Mutations in an antibody Fv modelled against a PadR family transcriptional regulator

The target was a PadR family transcriptional regulator from Eubacteriales, possibly one domain of the full protein.

Target sequence: MAAKNTLTTGIAELLILSILNEKDSYGYEICKIIKENSDGLISLSYNTTYAATCKMIDSGLVTEKNVKVGKKRTRIYFHLEDKGRDYYNKLYETYQNMSLGVDKIFHSLKEQNEE

Starting Fv, with heavy chain (HC) and light chain (LC) each numbered sequentially: VH: EVQLQESGPSLVKPSQTLSLTCSVTGDSITDRAWSWIRKFPGNKLEYMGYIDAGGGTLYHPSLKSRISITRDTSKNQYYLQLNSVTTEDTATYYCARRSFDYWGQGTSVTVSS VL: DIVLTQSPATLSVTPGDSVSLSCRASQSVYQYLHWYQQKSHESPRLLIKYASELESGIPSRFSGSGSGTDFTLSINSVETEDFGMYFCQQVAASPPTFGGGTKLEIK

All structures were predicted, and every binding outcome was inferred from them rather than measured.

With HC D52Y/LC A92Q, binding was predicted to be poorer than that of the starting design, which remained the parent. HC Asp52 in CDR-H2 had rested against target Thr63 and hydrogen-bonded to the backbone of target Glu64, while LC Ala92 in CDR-L3 had grazed target Asn47, Tyr50 and Ala51. The variant could not be placed reliably. Either larger side chain may have crowded the interface.

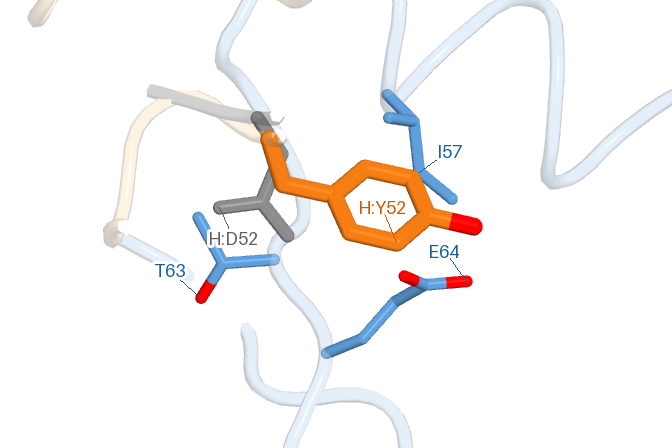
HC D52Y near target Ile57, Thr63 and Glu64, overlaid on the parent's pose, with the old side chain gray, the new one orange and target residues blue. These views use one predicted model apiece and draw its polar contacts as dashes; the text counts only contacts that most of the models share.

Given HC L58S/LC S94P, predicted binding rose, and this variant became the parent. HC Leu58 in CDR-H2 had lain against target Ile76, whereas serine only brushed target Glu64. LC Pro94 kept the contact that serine had made with target Tyr50. Proline may have stiffened CDR-L3 against that ring, but neither mutation was tested alone.

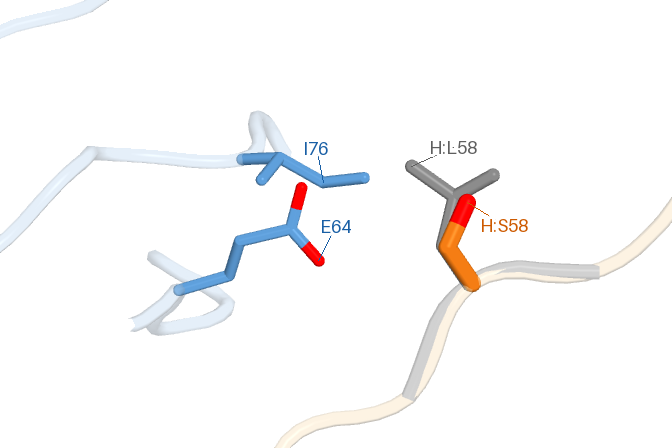
HC L58S with target Glu64 and Ile76.

The HC D31Q variant, set against the parent, was modelled as a much weaker binder. HC Asp31 in CDR-H1 had lightly touched target Ser59, Gly60 and Lys83, and with glutamine no dependable pose emerged. Losing a negative charge near the lysine may have contributed.

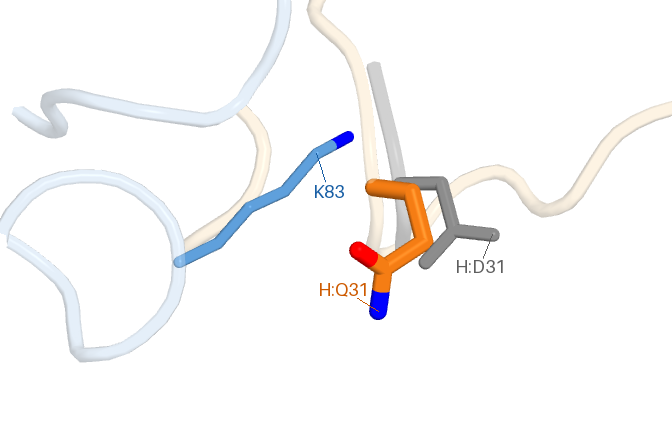
HC D31Q near target Lys83, overlaid on the parent's pose.

HC G56N was predicted to be neutral for binding and was not kept. Glycine at this CDR-H2 position had hardly reached target Glu64, whereas asparagine lay against it and hydrogen-bonded to its backbone. HC Ala33 also gained a backbone hydrogen bond to target Asp58. The added contacts brought no evident benefit.

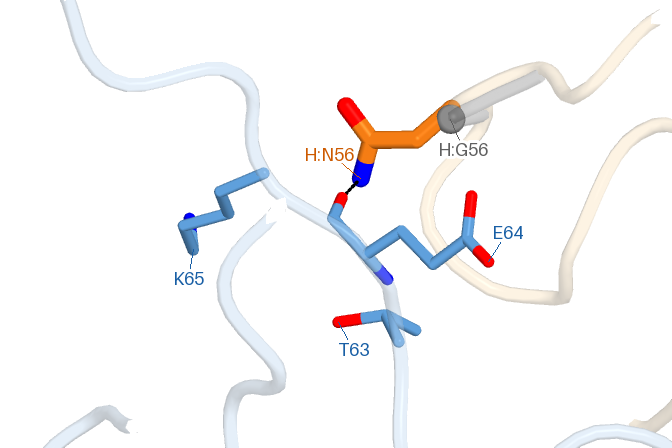
HC G56N with target Thr63, Glu64 and Lys65.

The HC S99Y/LC Y32Q variant was dropped, with far worse predicted binding. HC Ser99 in CDR-H3 had sat against target Asp58, and LC Tyr32 in CDR-L1 against target Ala51, both on a helix. No reliable pose was found. Added bulk at the first site or loss of the ring at the second could have been responsible.

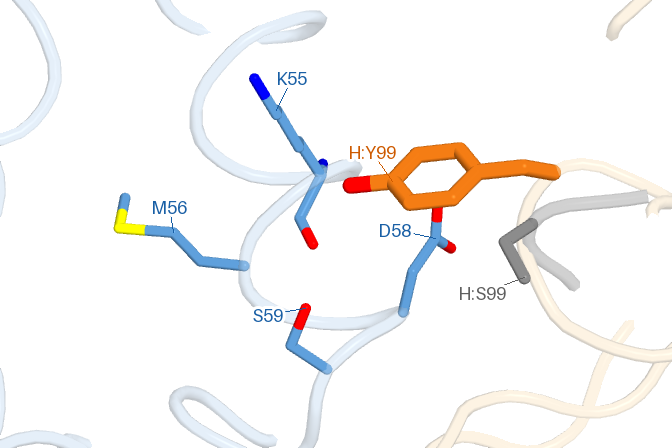
HC S99Y near target Lys55, Met56, Asp58 and Ser59, overlaid on the parent's pose.

With LC Y30D, binding was expected to be much better, and the mutation was carried forward. Tyrosine in CDR-L1 had leaned against target Asn47, whereas aspartate hydrogen-bonded to it. The LC Ser28 backbone also bonded to this asparagine, and LC Tyr32 and Ala92 closed against it, although Ala92 lost its backbone hydrogen bond there. A short acceptor probably suited the target's amide and let neighboring residues gather around it.

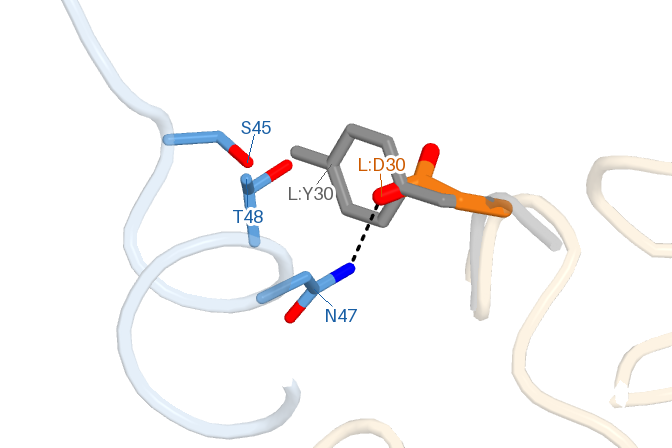
LC Y30D with target Ser45, Asn47 and Thr48.

Given HC G54K/LC P94Y, predicted binding fell, and the parent was retained. HC Gly54 in CDR-H2 had skimmed target Thr63, while lysine lay against both Thr63 and Glu81. LC Tyr94 met target Tyr50 as proline had, and the backbone hydrogen bond from HC Asp31 to target Lys83 was lost. Replacing either glycine or proline may have altered a useful loop shape.

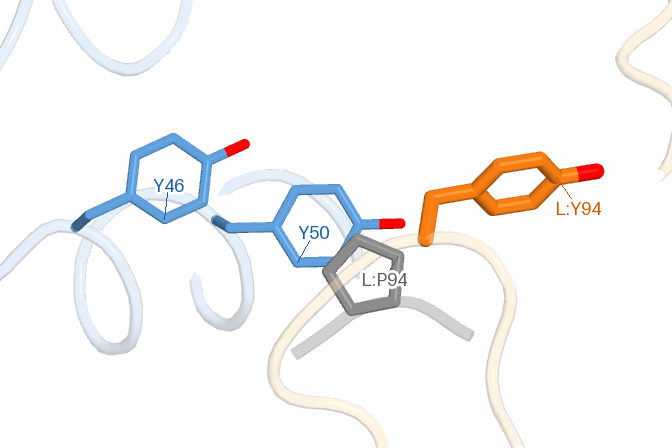
LC P94Y with target Tyr46 and Tyr50.

Relative to the parent, the LC Y32A variant was computed to be a much weaker binder. The tyrosine had covered target Asn47, Thr48 and Ala51, whereas alanine made only slight contact with Ala51. LC Asp30 also exchanged its hydrogen bond to target Asn47 for one to Thr48. The ring therefore seemed both to cover the helix and to help position the aspartate.

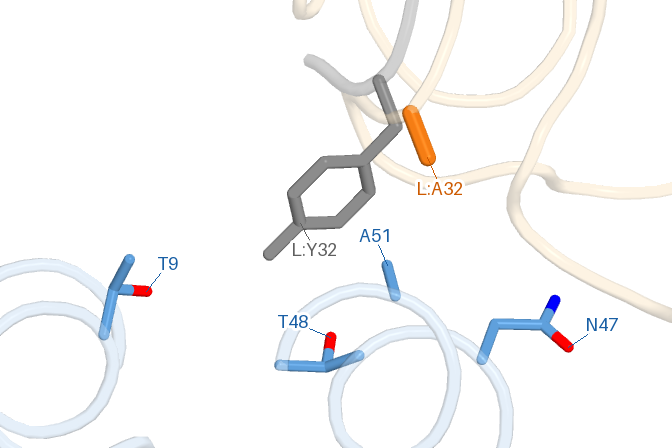
LC Y32A with target Thr9, Asn47, Thr48 and Ala51.

HC D52N/LC P94S was predicted to be strongly unfavorable for binding. HC Asn52 preserved the contacts with target Thr63 and the Glu64 backbone while removing a negative charge near Glu64, and LC Ser94 still met target Tyr50. HC Asp31 lost its backbone hydrogen bond to target Lys83. These small differences did not explain so large a decline, although reversal of the earlier proline mutation may have mattered.

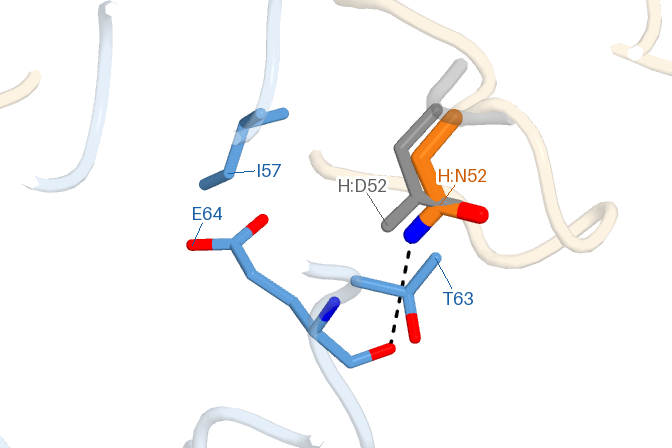
HC D52N with target Ile57, Thr63 and Glu64.

The HC Y50V variant was set aside, with worse predicted binding. HC Tyr50 in CDR-H2 had rested on target Ile57 and hydrogen-bonded to target Glu64. Valine, shorter and without a hydroxyl, made no consistent contact. The site appeared to need both hydrophobic reach and a hydrogen-bond donor.

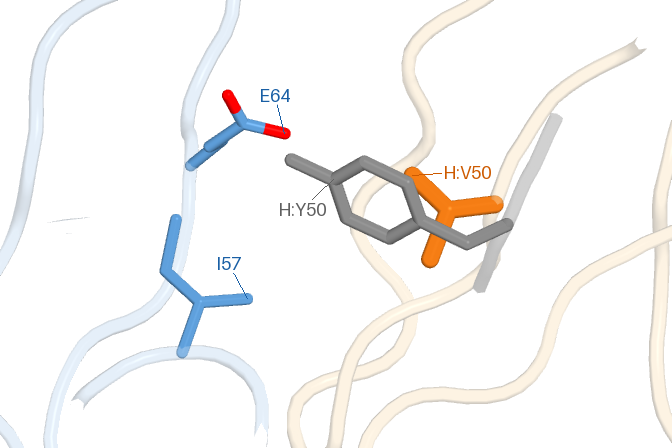
HC Y50V with target Ile57 and Glu64.

With HC A53I, binding was likely to be far poorer, according to the model. HC Ala53 in CDR-H2 had made glancing contact with target Gly60 and Thr63, and the variant had no trustworthy pose. There may have been too little room for a branched side chain.

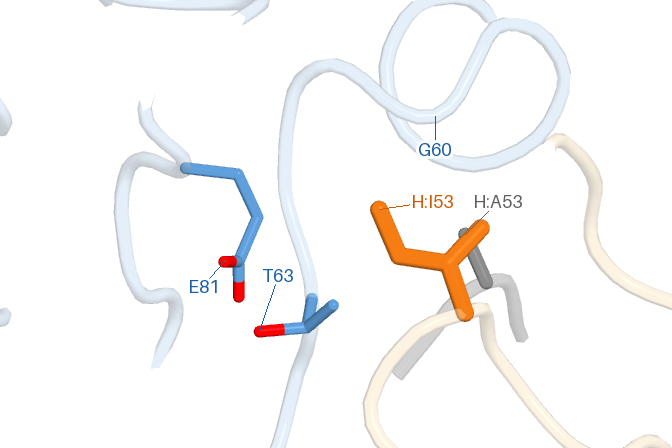
HC A53I with target Gly60, Thr63 and Glu81.

Given HC Y50E/T57S, predicted binding dropped sharply, and the complex could not be modelled with confidence. HC Thr57 had only grazed target Glu64. Glutamate at HC position 50 removed the ring that met target Ile57 and replaced a donor to Glu64 with a like charge. It was the likelier cause, although the two mutations were not separated.

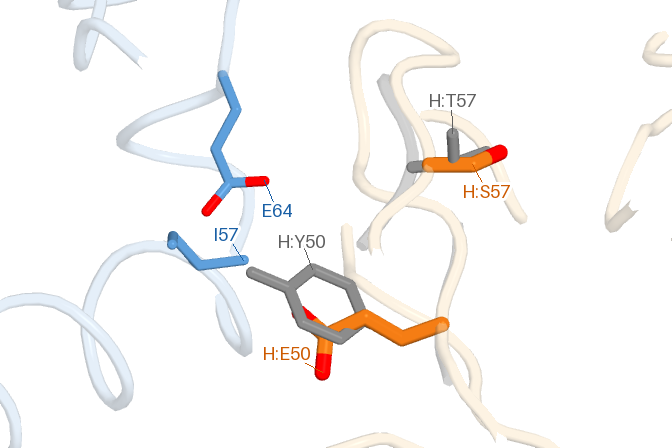
HC Y50E/T57S near target Ile57 and Glu64, overlaid on the parent's pose.

The LC Q31E/A93Q variant was predicted to be a stronger binder than the parent and replaced it. LC position 31 in CDR-L1 remained in marginal contact with target Thr9. In CDR-L3, Ala93 had scarcely reached target Tyr50, whereas glutamine lay against target Tyr46 and hydrogen-bonded to Asn47. LC Tyr32 gained a hydrogen bond to target Thr48, and HC Asp31 lost its backbone bond to target Lys83. The glutamine's reach and amide offered a plausible explanation, but its effect was not isolated.

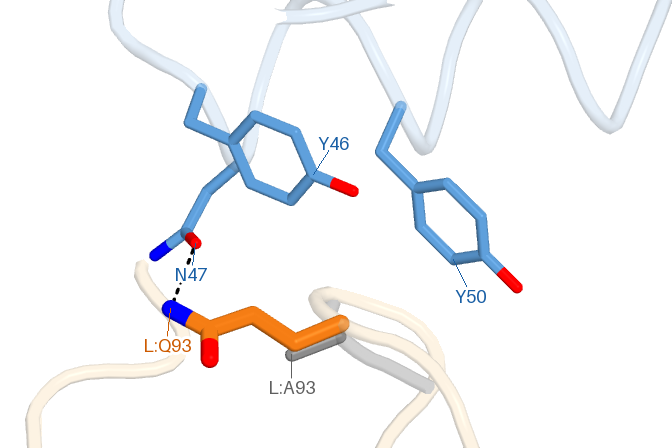
LC A93Q with target Tyr46, Asn47 and Tyr50.

HC D31S was modelled as unfavorable for binding. Serine, like aspartate, touched target Asp58, Ser59, Gly60 and Lys83 only lightly, so the contacts did not account for the loss. Together with HC D31Q, the result suggested a loose attraction between the aspartate and the lysine.

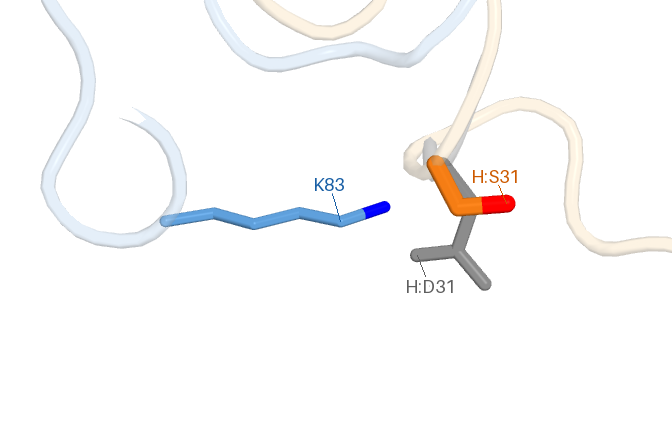
HC D31S with target Lys83.

The HC D31S/A53T variant was discarded, with much worse predicted binding. The pose shifted, leaving HC Ser31 without a stable contact and HC Thr53 brushing target Thr63 and Glu64. HC Asp52 moved from target Thr63 to Glu64, Lys65 and the backbone of Asn66, while HC Ala33 and Tyr50 both left target Ile57. The new contacts apparently did not make up for uncovering this hydrophobic residue.

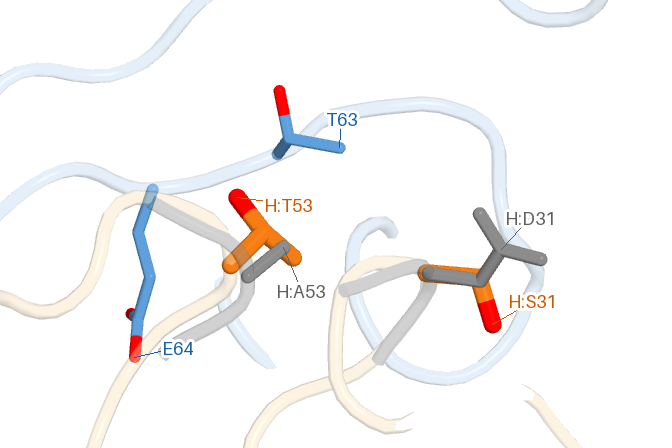
HC D31S/A53T with target Thr63 and Glu64, the parent overlaid on the variant's pose.

With HC A53T alone, binding was expected to be poorer. Threonine pressed against target Gly60, which alanine had only skimmed. As with isoleucine, branching may have crowded the site. The decline was smaller than with HC D31S/A53T, suggesting that both mutations had contributed there.

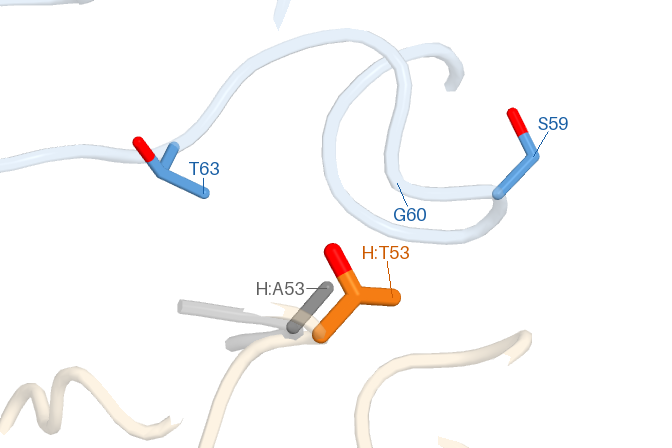
HC A53T with target Ser59, Gly60 and Thr63.

Given HC D52Q/A53T, predicted binding stayed about level, and the parent was unchanged. HC Thr53 again met target Gly60. HC Gln52 kept the Thr63 contact and the Glu64 backbone hydrogen bond, and now lay against Glu64 without charge repulsion. LC Asp30 gained contacts with target Ser45 and Asn47, and LC Pro94 with Ile76, while HC Ala33 lost target Ile57 and HC Arg98 fitted less closely against Asp58. Glutamine thus appeared to offset the threonine's cost. Its length may have mattered, since the earlier variant containing asparagine had fared poorly.

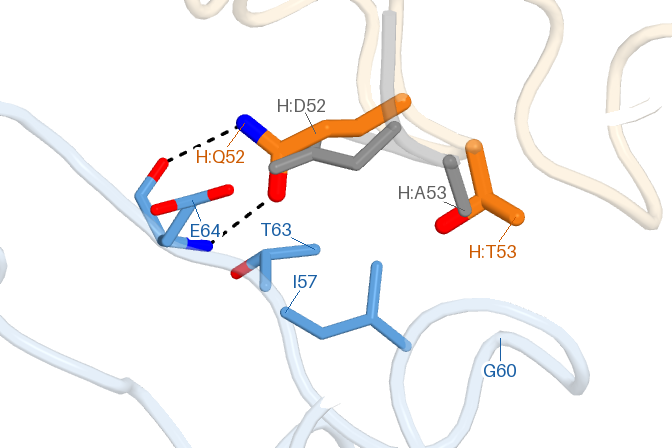
HC D52Q/A53T with target Ile57, Gly60, Thr63 and Glu64.

Compared with the parent, the HC A53T/LC S52D variant was computed to be a far weaker binder. HC Thr53 rested on target Gly60, and HC Asp52 no longer lay near the charge of target Glu64. LC position 52 in CDR-L2 made no lasting target contact as serine or aspartate. The loss exceeded that with HC A53T alone, implicating the new aspartate, but the contacts did not show why.

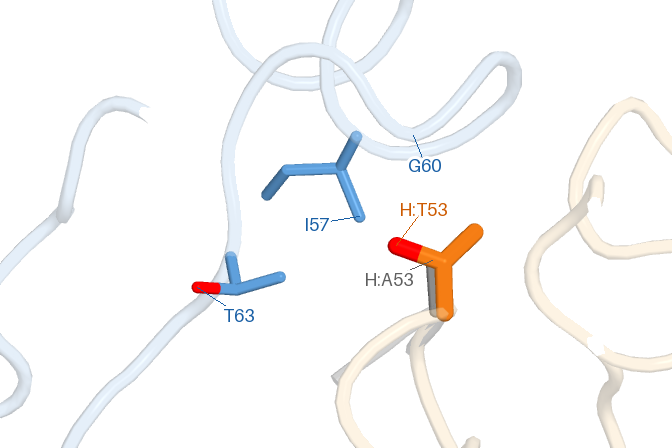
HC A53T with target Ile57, Gly60 and Thr63.

The best design carried HC L58S and LC Y30D/Q31E/A93Q/S94P. It was predicted to bind far better than the starting Fv, with moderate confidence in the modelled interface.

Final sequence: VH: EVQLQESGPSLVKPSQTLSLTCSVTGDSITDRAWSWIRKFPGNKLEYMGYIDAGGGTSYHPSLKSRISITRDTSKNQYYLQLNSVTTEDTATYYCARRSFDYWGQGTSVTVSS VL: DIVLTQSPATLSVTPGDSVSLSCRASQSVDEYLHWYQQKSHESPRLLIKYASELESGIPSRFSGSGSGTDFTLSINSVETEDFGMYFCQQVAQPPPTFGGGTKLEIK

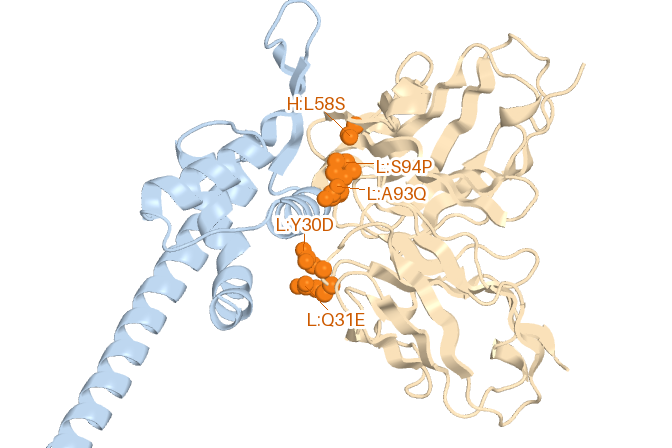
The final complex, with the target pale blue, the Fv pale orange and side chains that differ from the start as orange spheres.

Overall, the predictions favored a light chain that surrounded target Asn47 with hydrogen-bond partners: a short acceptor at LC Asp30, the backbone of LC Ser28 and a longer amide at LC Gln93. They also favored an aromatic residue at LC position 32, covering target Asn47, Thr48 and Ala51. LC Pro94 lay against target Tyr46 and Tyr50, and both variants that replaced it scored lower, although each carried a second mutation.

On the heavy chain, the predictions favored tyrosine at position 50 to span target Ile57 and Glu64, aspartate at 31 near target Lys83, and a small residue at 53. Position 52 accepted aspartate, or glutamine alongside Thr53, as a partner for the target Glu64 backbone. The salt bridge from HC Arg98 to target Asp58, and the contacts of HC Ala33 with Ile57, HC Ser99 with Asp58 and LC Tyr50 with Lys55, completed the interface but were not tested by single mutations. The models argued against removing the ring at HC 50 or LC 32, neutralizing HC 31, or placing a branched residue at HC 53 without a compensating change.